Substitutions in a minibinder against a Coriobacteriaceae plasmid stabilization protein

The target was a plasmid stabilization protein from Coriobacteriaceae, or possibly one domain of it: MGHRELDDRAEYEVQLTDEAVYGLAEVMPDVVYQRVNEMLSVLATFPRYGEEYDPYYEAARPSVPCRVLFVGRYGIYYAIDEERQKVTVLAIEDSRRDPRNRFRVVD

The starting binder was: SNKFYSLKEAEKIVKAIRKKTKRLSKKLEKKDYDEKEIKKLIMFFANILKNNPDEADKVIKLFKRMLKVYGFNDKETEELIKELKEEVKAYNQ

However plausible they seem, the structures and binding effects described here were computed and never measured.

1. Leu24→Met/Asn52→Tyr appeared to boost predicted binding, and this variant became the template, the best design so far and the basis for further substitutions. Binder loop residue Asn52 had no lasting contact, whereas Tyr52 lay against target Phe46 and Tyr49, plausibly a good match of aromatic rings. Position 24 stayed out of contact. The whole binder also shifted, and its Tyr5 gained a hydrogen bond to target Asp18, so the improvement could not be assigned to the new ring alone.

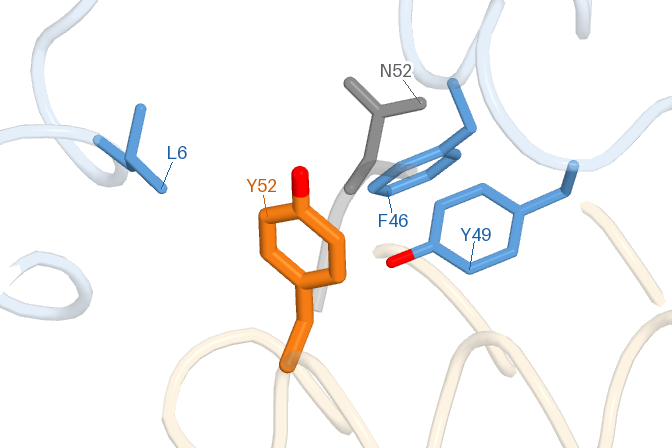
Asn52→Tyr near target Leu6, Phe46 and Tyr49 (blue), with the old side chain (gray) overlaid on the pose of the new one (orange). Throughout, dashed lines are the polar contacts of just the one model drawn; the discussion ignores those that don't recur across predictions.

2. The binder carrying Phe45→Leu/Glu55→Arg fell far short of the template in predicted binding. It could not be placed reliably on the target. Phe45, in binder helix 2, had rested on target Val42, while loop residue Glu55 had no stable partner. The smaller leucine may have left a gap.

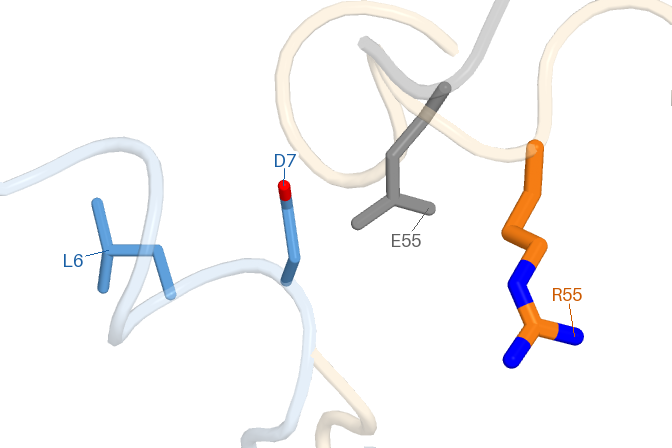
Glu55→Arg overlaid on the earlier pose, near target Leu6 and Asp7.

3. Leu62→Val/Val69→Arg yielded a binder predicted to be looser. In binder helix 3, Leu62 had contacted target Phe46, and Val69 had fitted against target Gln34, Arg35 and Glu38, its backbone hydrogen-bonding to that arginine. Both replacements only grazed the target. Valine was perhaps too short at one site, and arginine too bulky and positive at the other.

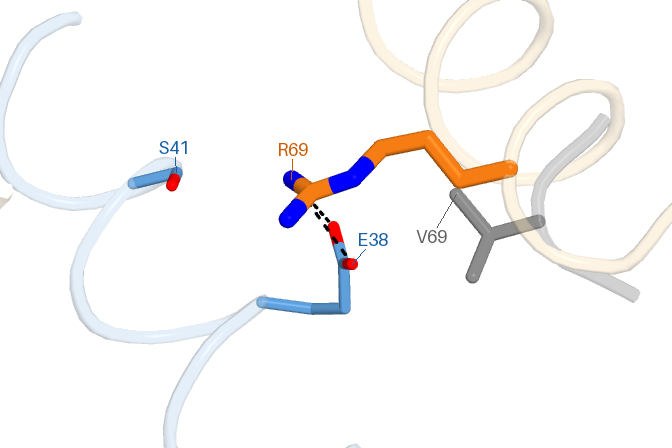
Val69→Arg near target Glu38 and Ser41, with the old binder overlaid on the new pose.

4. Carrying Ile13→Val/Tyr70→Phe, the binder formed a far weaker modelled interaction than the template. Ile13, in binder helix 1, had touched target Val21, and Tyr70, in helix 3, had lain against target Arg35. Only a methyl group's worth of bulk and a hydroxyl were removed, yet no dependable pose emerged to suggest which mattered.

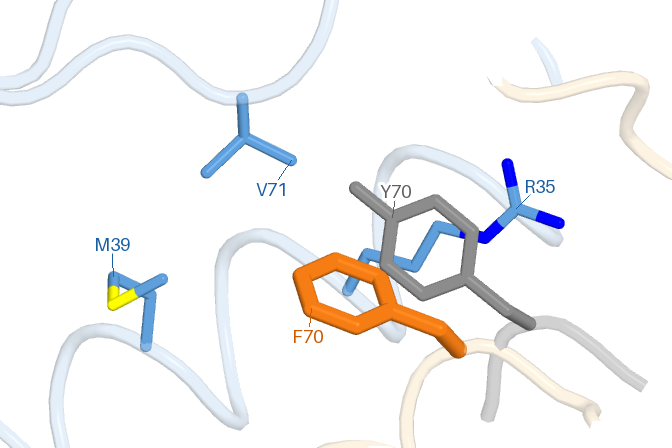
Tyr70→Phe overlaid on the earlier pose, near target Arg35, Met39 and Val71.

5. Phe45→Ile made what was predicted to be a far poorer binder. Its placement was uncertain, but this lone substitution showed that hydrophobicity was not enough opposite target Val42. The flat ring probably filled space, or supported binder helix 2, in a way that a branched side chain could not.

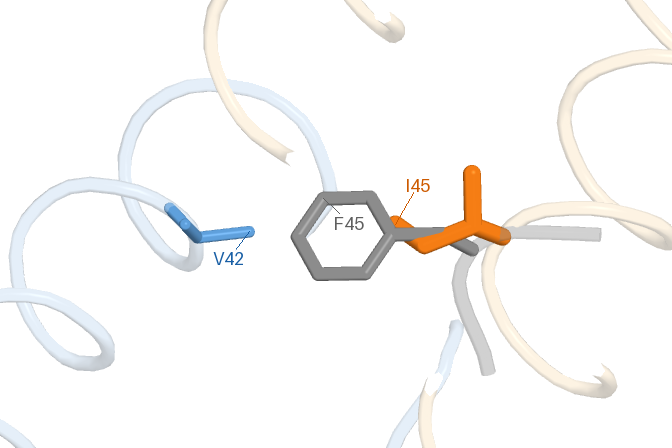
Phe45→Ile overlaid on the earlier pose, beside target Val42.

6. Glu29→Gln/Leu62→Phe appeared to compromise predicted binding severely. Binder loop residue Glu29 had only brushed target Val31, while Leu62 had sat against target Phe46. A rigid ring may have crowded that spot, although the variant gave no trustworthy structure to check.

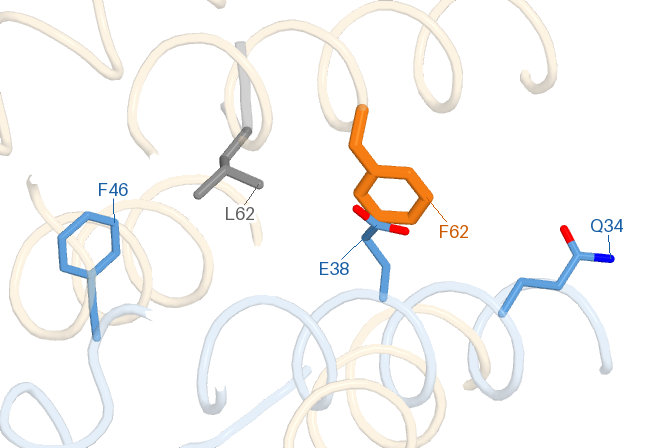
Leu62→Phe overlaid on the earlier pose, near target Gln34, Glu38 and Phe46.

7. The binder with Glu37→Gln/Lys58→Arg roughly matched the template in predicted binding and was not kept. In binder helix 2, Gln37 still touched target Gly72 but lost glutamate's hydrogen bond to its backbone. In helix 3, Arg58 traded lysine's salt bridge with target Glu11 for a hydrogen bond to target Thr45, close to the like charge of target Arg9. Gains and losses may have cancelled.

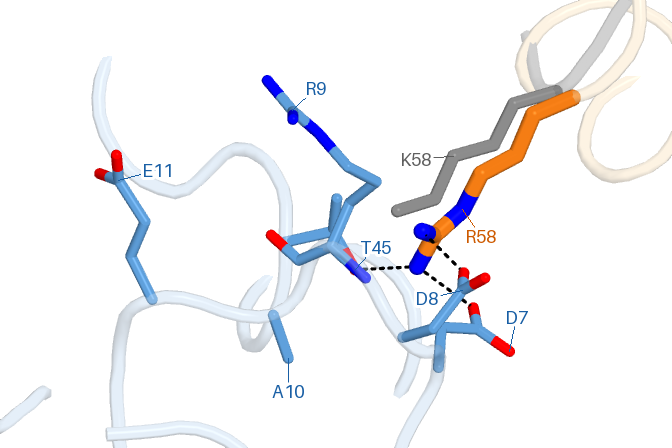
Lys58→Arg among target residues including Arg9, Glu11 and Thr45.

8. Phe45→Leu/Ile48→Val yielded a far looser binder in the prediction. Both substitutions trimmed binder helix 2, where Phe45 had met target Val42 and Ile48 had met target Phe46 and Tyr49. As in every trial that removed the Phe45 ring, no reliable pose was found.

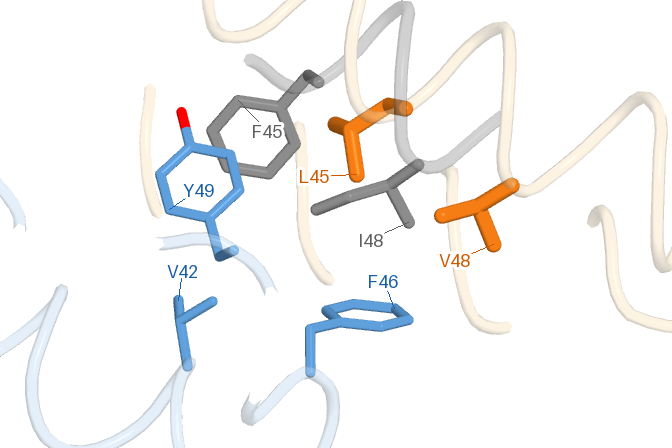
Phe45→Leu/Ile48→Val with target Val42, Phe46 and Tyr49.

9. Carrying Glu29→Asp, the binder formed a stronger predicted interaction and became the template. The shorter loop side chain kept its charge and gave up its glancing contact with target Val31, while binder Met66 left target Arg35. The contacts did not explain the gain.

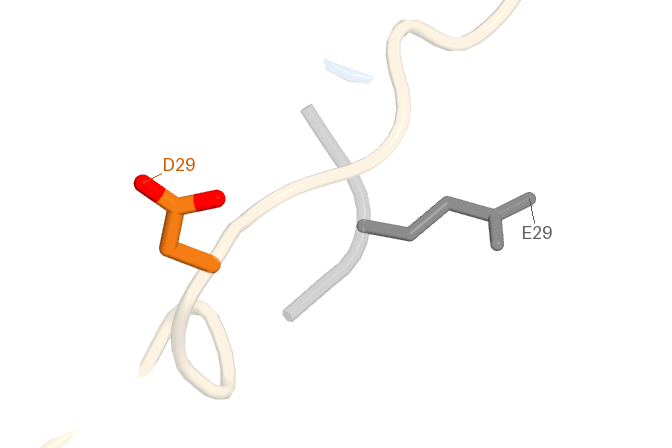
Glu29→Asp, with the old binder overlaid on the new pose and no target residue near enough to draw.

10. Tyr5→Val/Asn47→Val gave a binder expected to be poorer than the template. Binder loop residue 5 kept its backbone hydrogen bond to target Leu16, but valine, small and nonpolar, lost tyrosine's packing and hydrogen bond with target Asp18. In helix 2, position 47 lost touch with target Tyr49. Either loss could have mattered.

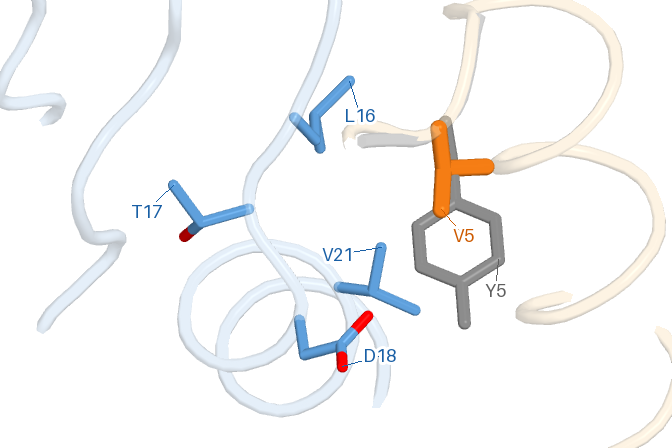
Tyr5→Val with target Leu16, Thr17, Asp18 and Val21.

11. Arg23→Tyr/Asp32→Tyr appeared to weaken computed binding. Binder loop residue Arg23 had lain against the oppositely charged target Glu26, whereas Tyr23 merely skimmed target Met28. Tyr32, also in a loop, kept aspartate's contacts and added target Val31. That extra packing apparently did not offset the losses, which included the backbone hydrogen bond from binder Val69 to target Arg35.

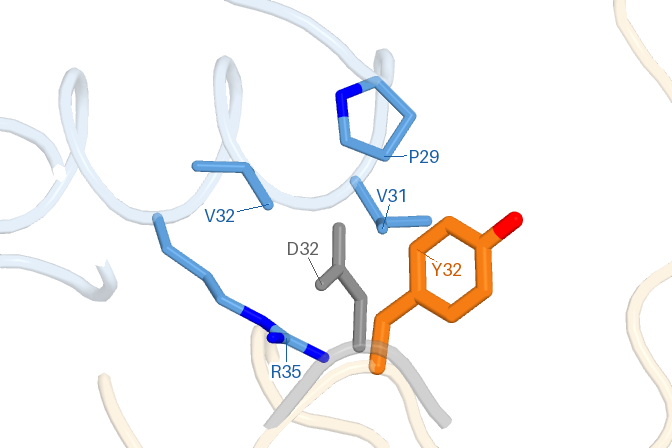
Asp32→Tyr with target Pro29, Val31, Val32 and Arg35.

12. The binder bearing Ser25→His/Phe44→Ile greatly underperformed the template in predicted binding. Phe44, in binder helix 2, had spanned target Met39, Val42, Tyr49 and Leu69, and isoleucine reached only the last. Loop residue 25 exchanged a faint contact with target Asp30 for packing on target Met28. Uncovering the hydrophobic patch seemed the likelier cause.

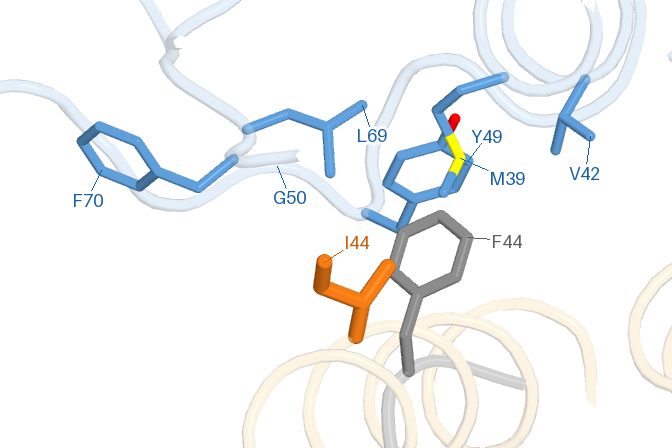
Phe44→Ile among target residues including Met39, Val42, Tyr49 and Leu69.

13. Tyr5→Val/Arg23→Tyr, applied to the template, yielded a binder modelled as looser. Binder Val5 again lost target Asp18, and Tyr23 again lost target Glu26. Each substitution had already appeared in a poorer variant, so this pairing could not separate their effects.

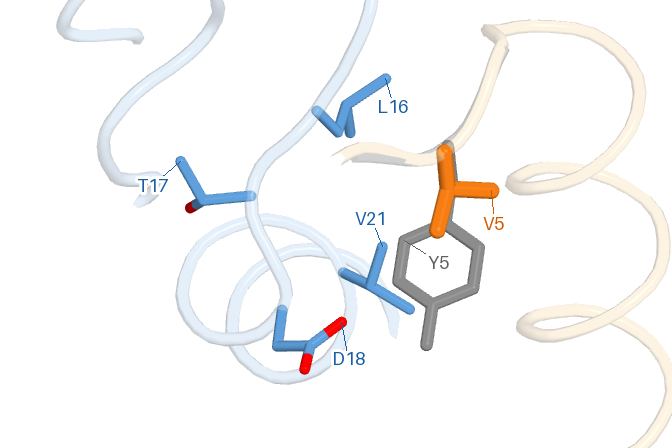
Tyr5→Val beside target Leu16, Thr17, Asp18 and Val21.

14. With Met24→Leu/Tyr52→Trp, the predicted interaction was far weaker than the template's. Binder position 24, which had no persistent contact, returned to its starting residue. Tyr52 had nestled against target Phe46 and Tyr49 and hydrogen-bonded to target Arg48. Tryptophan, larger and lacking the hydroxyl, may not have fitted, but the pose was too uncertain to tell.

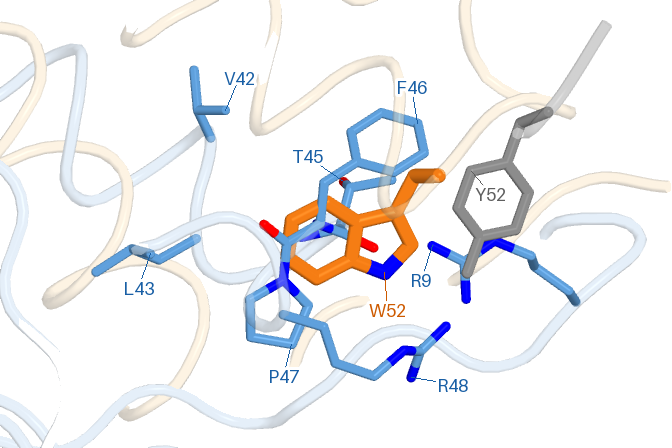
Tyr52→Trp overlaid on the earlier pose, near target residues including Thr45, Phe46 and Arg48.

15. Lys15→Arg/Lys36→Glu made a binder predicted to be better, and both were carried forward. In binder helix 1, position 15 only brushed target Tyr33 before and after, and position 36, in helix 2, made no lasting contact. The contacts offered no explanation, though charge interactions within the binder may have improved.

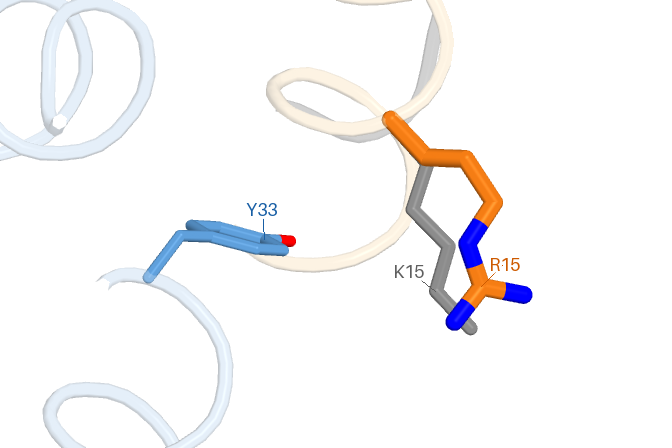
Lys15→Arg beside target Tyr33.

16. Val14→Thr/Ile48→Val appeared to reduce predicted binding sharply. In binder helix 1, Thr14 kept valine's contacts with target Val21, Leu24, Ala25 and Tyr33 and hydrogen-bonded to that tyrosine, but put a hydroxyl in largely nonpolar surroundings. Binder Val48 lost target Tyr49, and binder Phe44 slipped off target Met39 and Val42. The new hydrogen bond seemingly could not repay the lost packing.

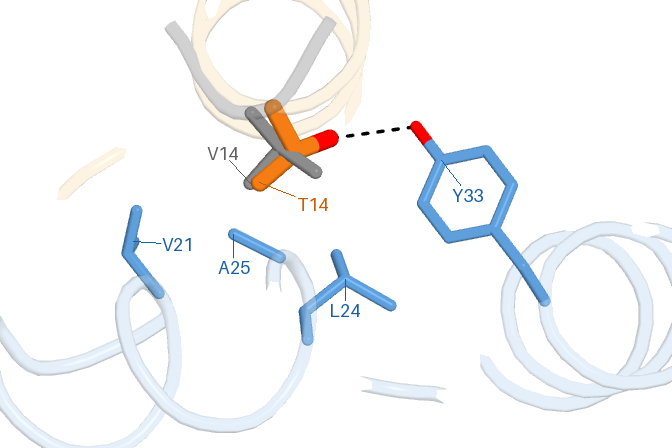
Val14→Thr with target Val21, Leu24, Ala25 and Tyr33.

17. The binder carrying Thr21→Lys/Asn51→Asp outperformed the template in predicted binding and replaced it. Position 21, in binder helix 1, remained without a stable partner. In helix 2, Asp51 kept asparagine's packing on target Tyr49 and added a hydrogen bond to it. A carboxylate is a good acceptor for a tyrosine hydroxyl, a plausible contribution, although neither substitution was tried alone.

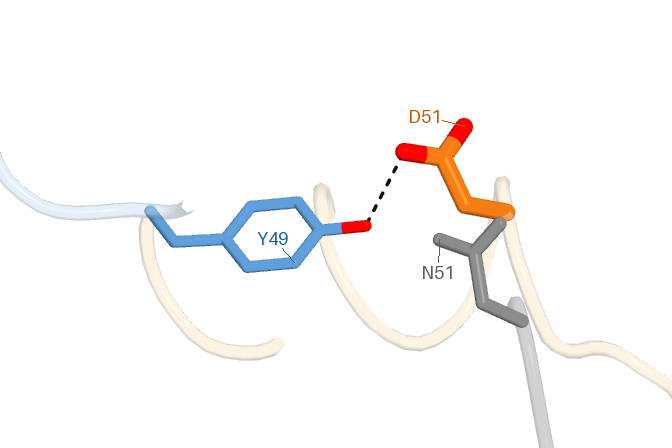
Asn51→Asp beside target Tyr49.

18. Lys3→Glu/Ile48→Val yielded a binder expected to be looser. Binder loop residue 3 remained at the fringe of the interface, but now placed a negative charge near target Asp18. Binder Val48 retained target Phe46 and Tyr49 this time, while binder Phe44 lost target Met39. Repulsion or thinner packing could have been responsible.

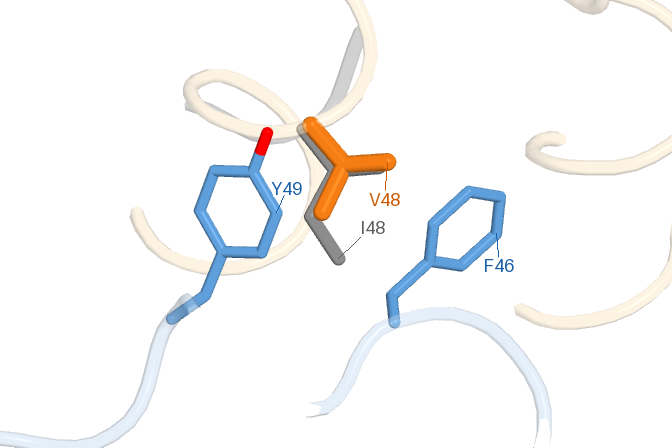
Ile48→Val with target Phe46 and Tyr49.

19. Carrying Val14→Met/Arg23→Tyr, the binder formed a predicted interaction about equal to the template's, and neither substitution was kept. Binder Met14 preserved valine's hydrophobic contacts. Tyr23 lost the hydrogen bond that arginine by then made to the backbone of target Ala25, but binder Lys21 took it over, perhaps compensating.

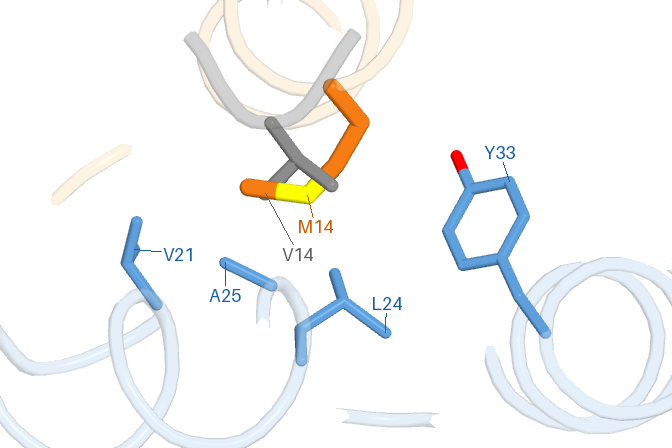
Val14→Met with target Val21, Leu24, Ala25 and Tyr33.

The best design came from trial 17. It carried Lys15→Arg/Thr21→Lys/Leu24→Met/Glu29→Asp/Lys36→Glu/Asn51→Asp/Asn52→Tyr and was predicted to bind far better than the starting binder.

Its sequence was: SNKFYSLKEAEKIVRAIRKKKKRMSKKLDKKDYDEEEIKKLIMFFANILKDYPDEADKVIKLFKRMLKVYGFNDKETEELIKELKEEVKAYNQ

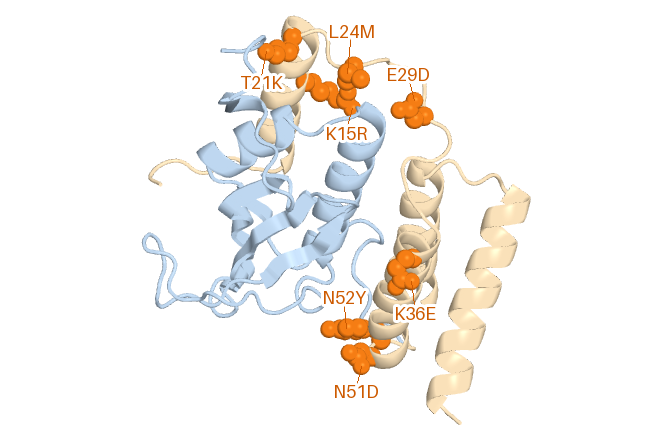
The final complex, with the target pale blue, the binder pale orange and side chains that differ from the start as orange spheres.

The predictions favored a binder that covered two largely hydrophobic regions of the target. Around target Met39, Val42, Phe46 and Tyr49, they favored aromatic rings at binder positions 44, 45 and 52, the aliphatic bulk of Ile48 and Leu62, and a hydrogen-bond acceptor such as Asp51. Of these, only Phe45 was tested alone. Around target Val21, Leu24, Ala25 and Tyr33, they favored binder Ile13 and a nonpolar valine or methionine at position 14. Polar contacts bordered these regions, with binder Tyr5 bonding to target Leu16 and Asp18, and binder Arg18 and Arg65, never varied, forming salt bridges with target Asp30 and Glu38 respectively.

The predictions disfavored variants that replaced the rings at binder positions 5, 44 or 45, shortened Ile48, resized Leu62, enlarged Tyr52 or put arginine at position 69, though most of that evidence came from paired substitutions. Overall, they favored keeping the hydrophobic fit intact while adjusting the polar and charged residues around it.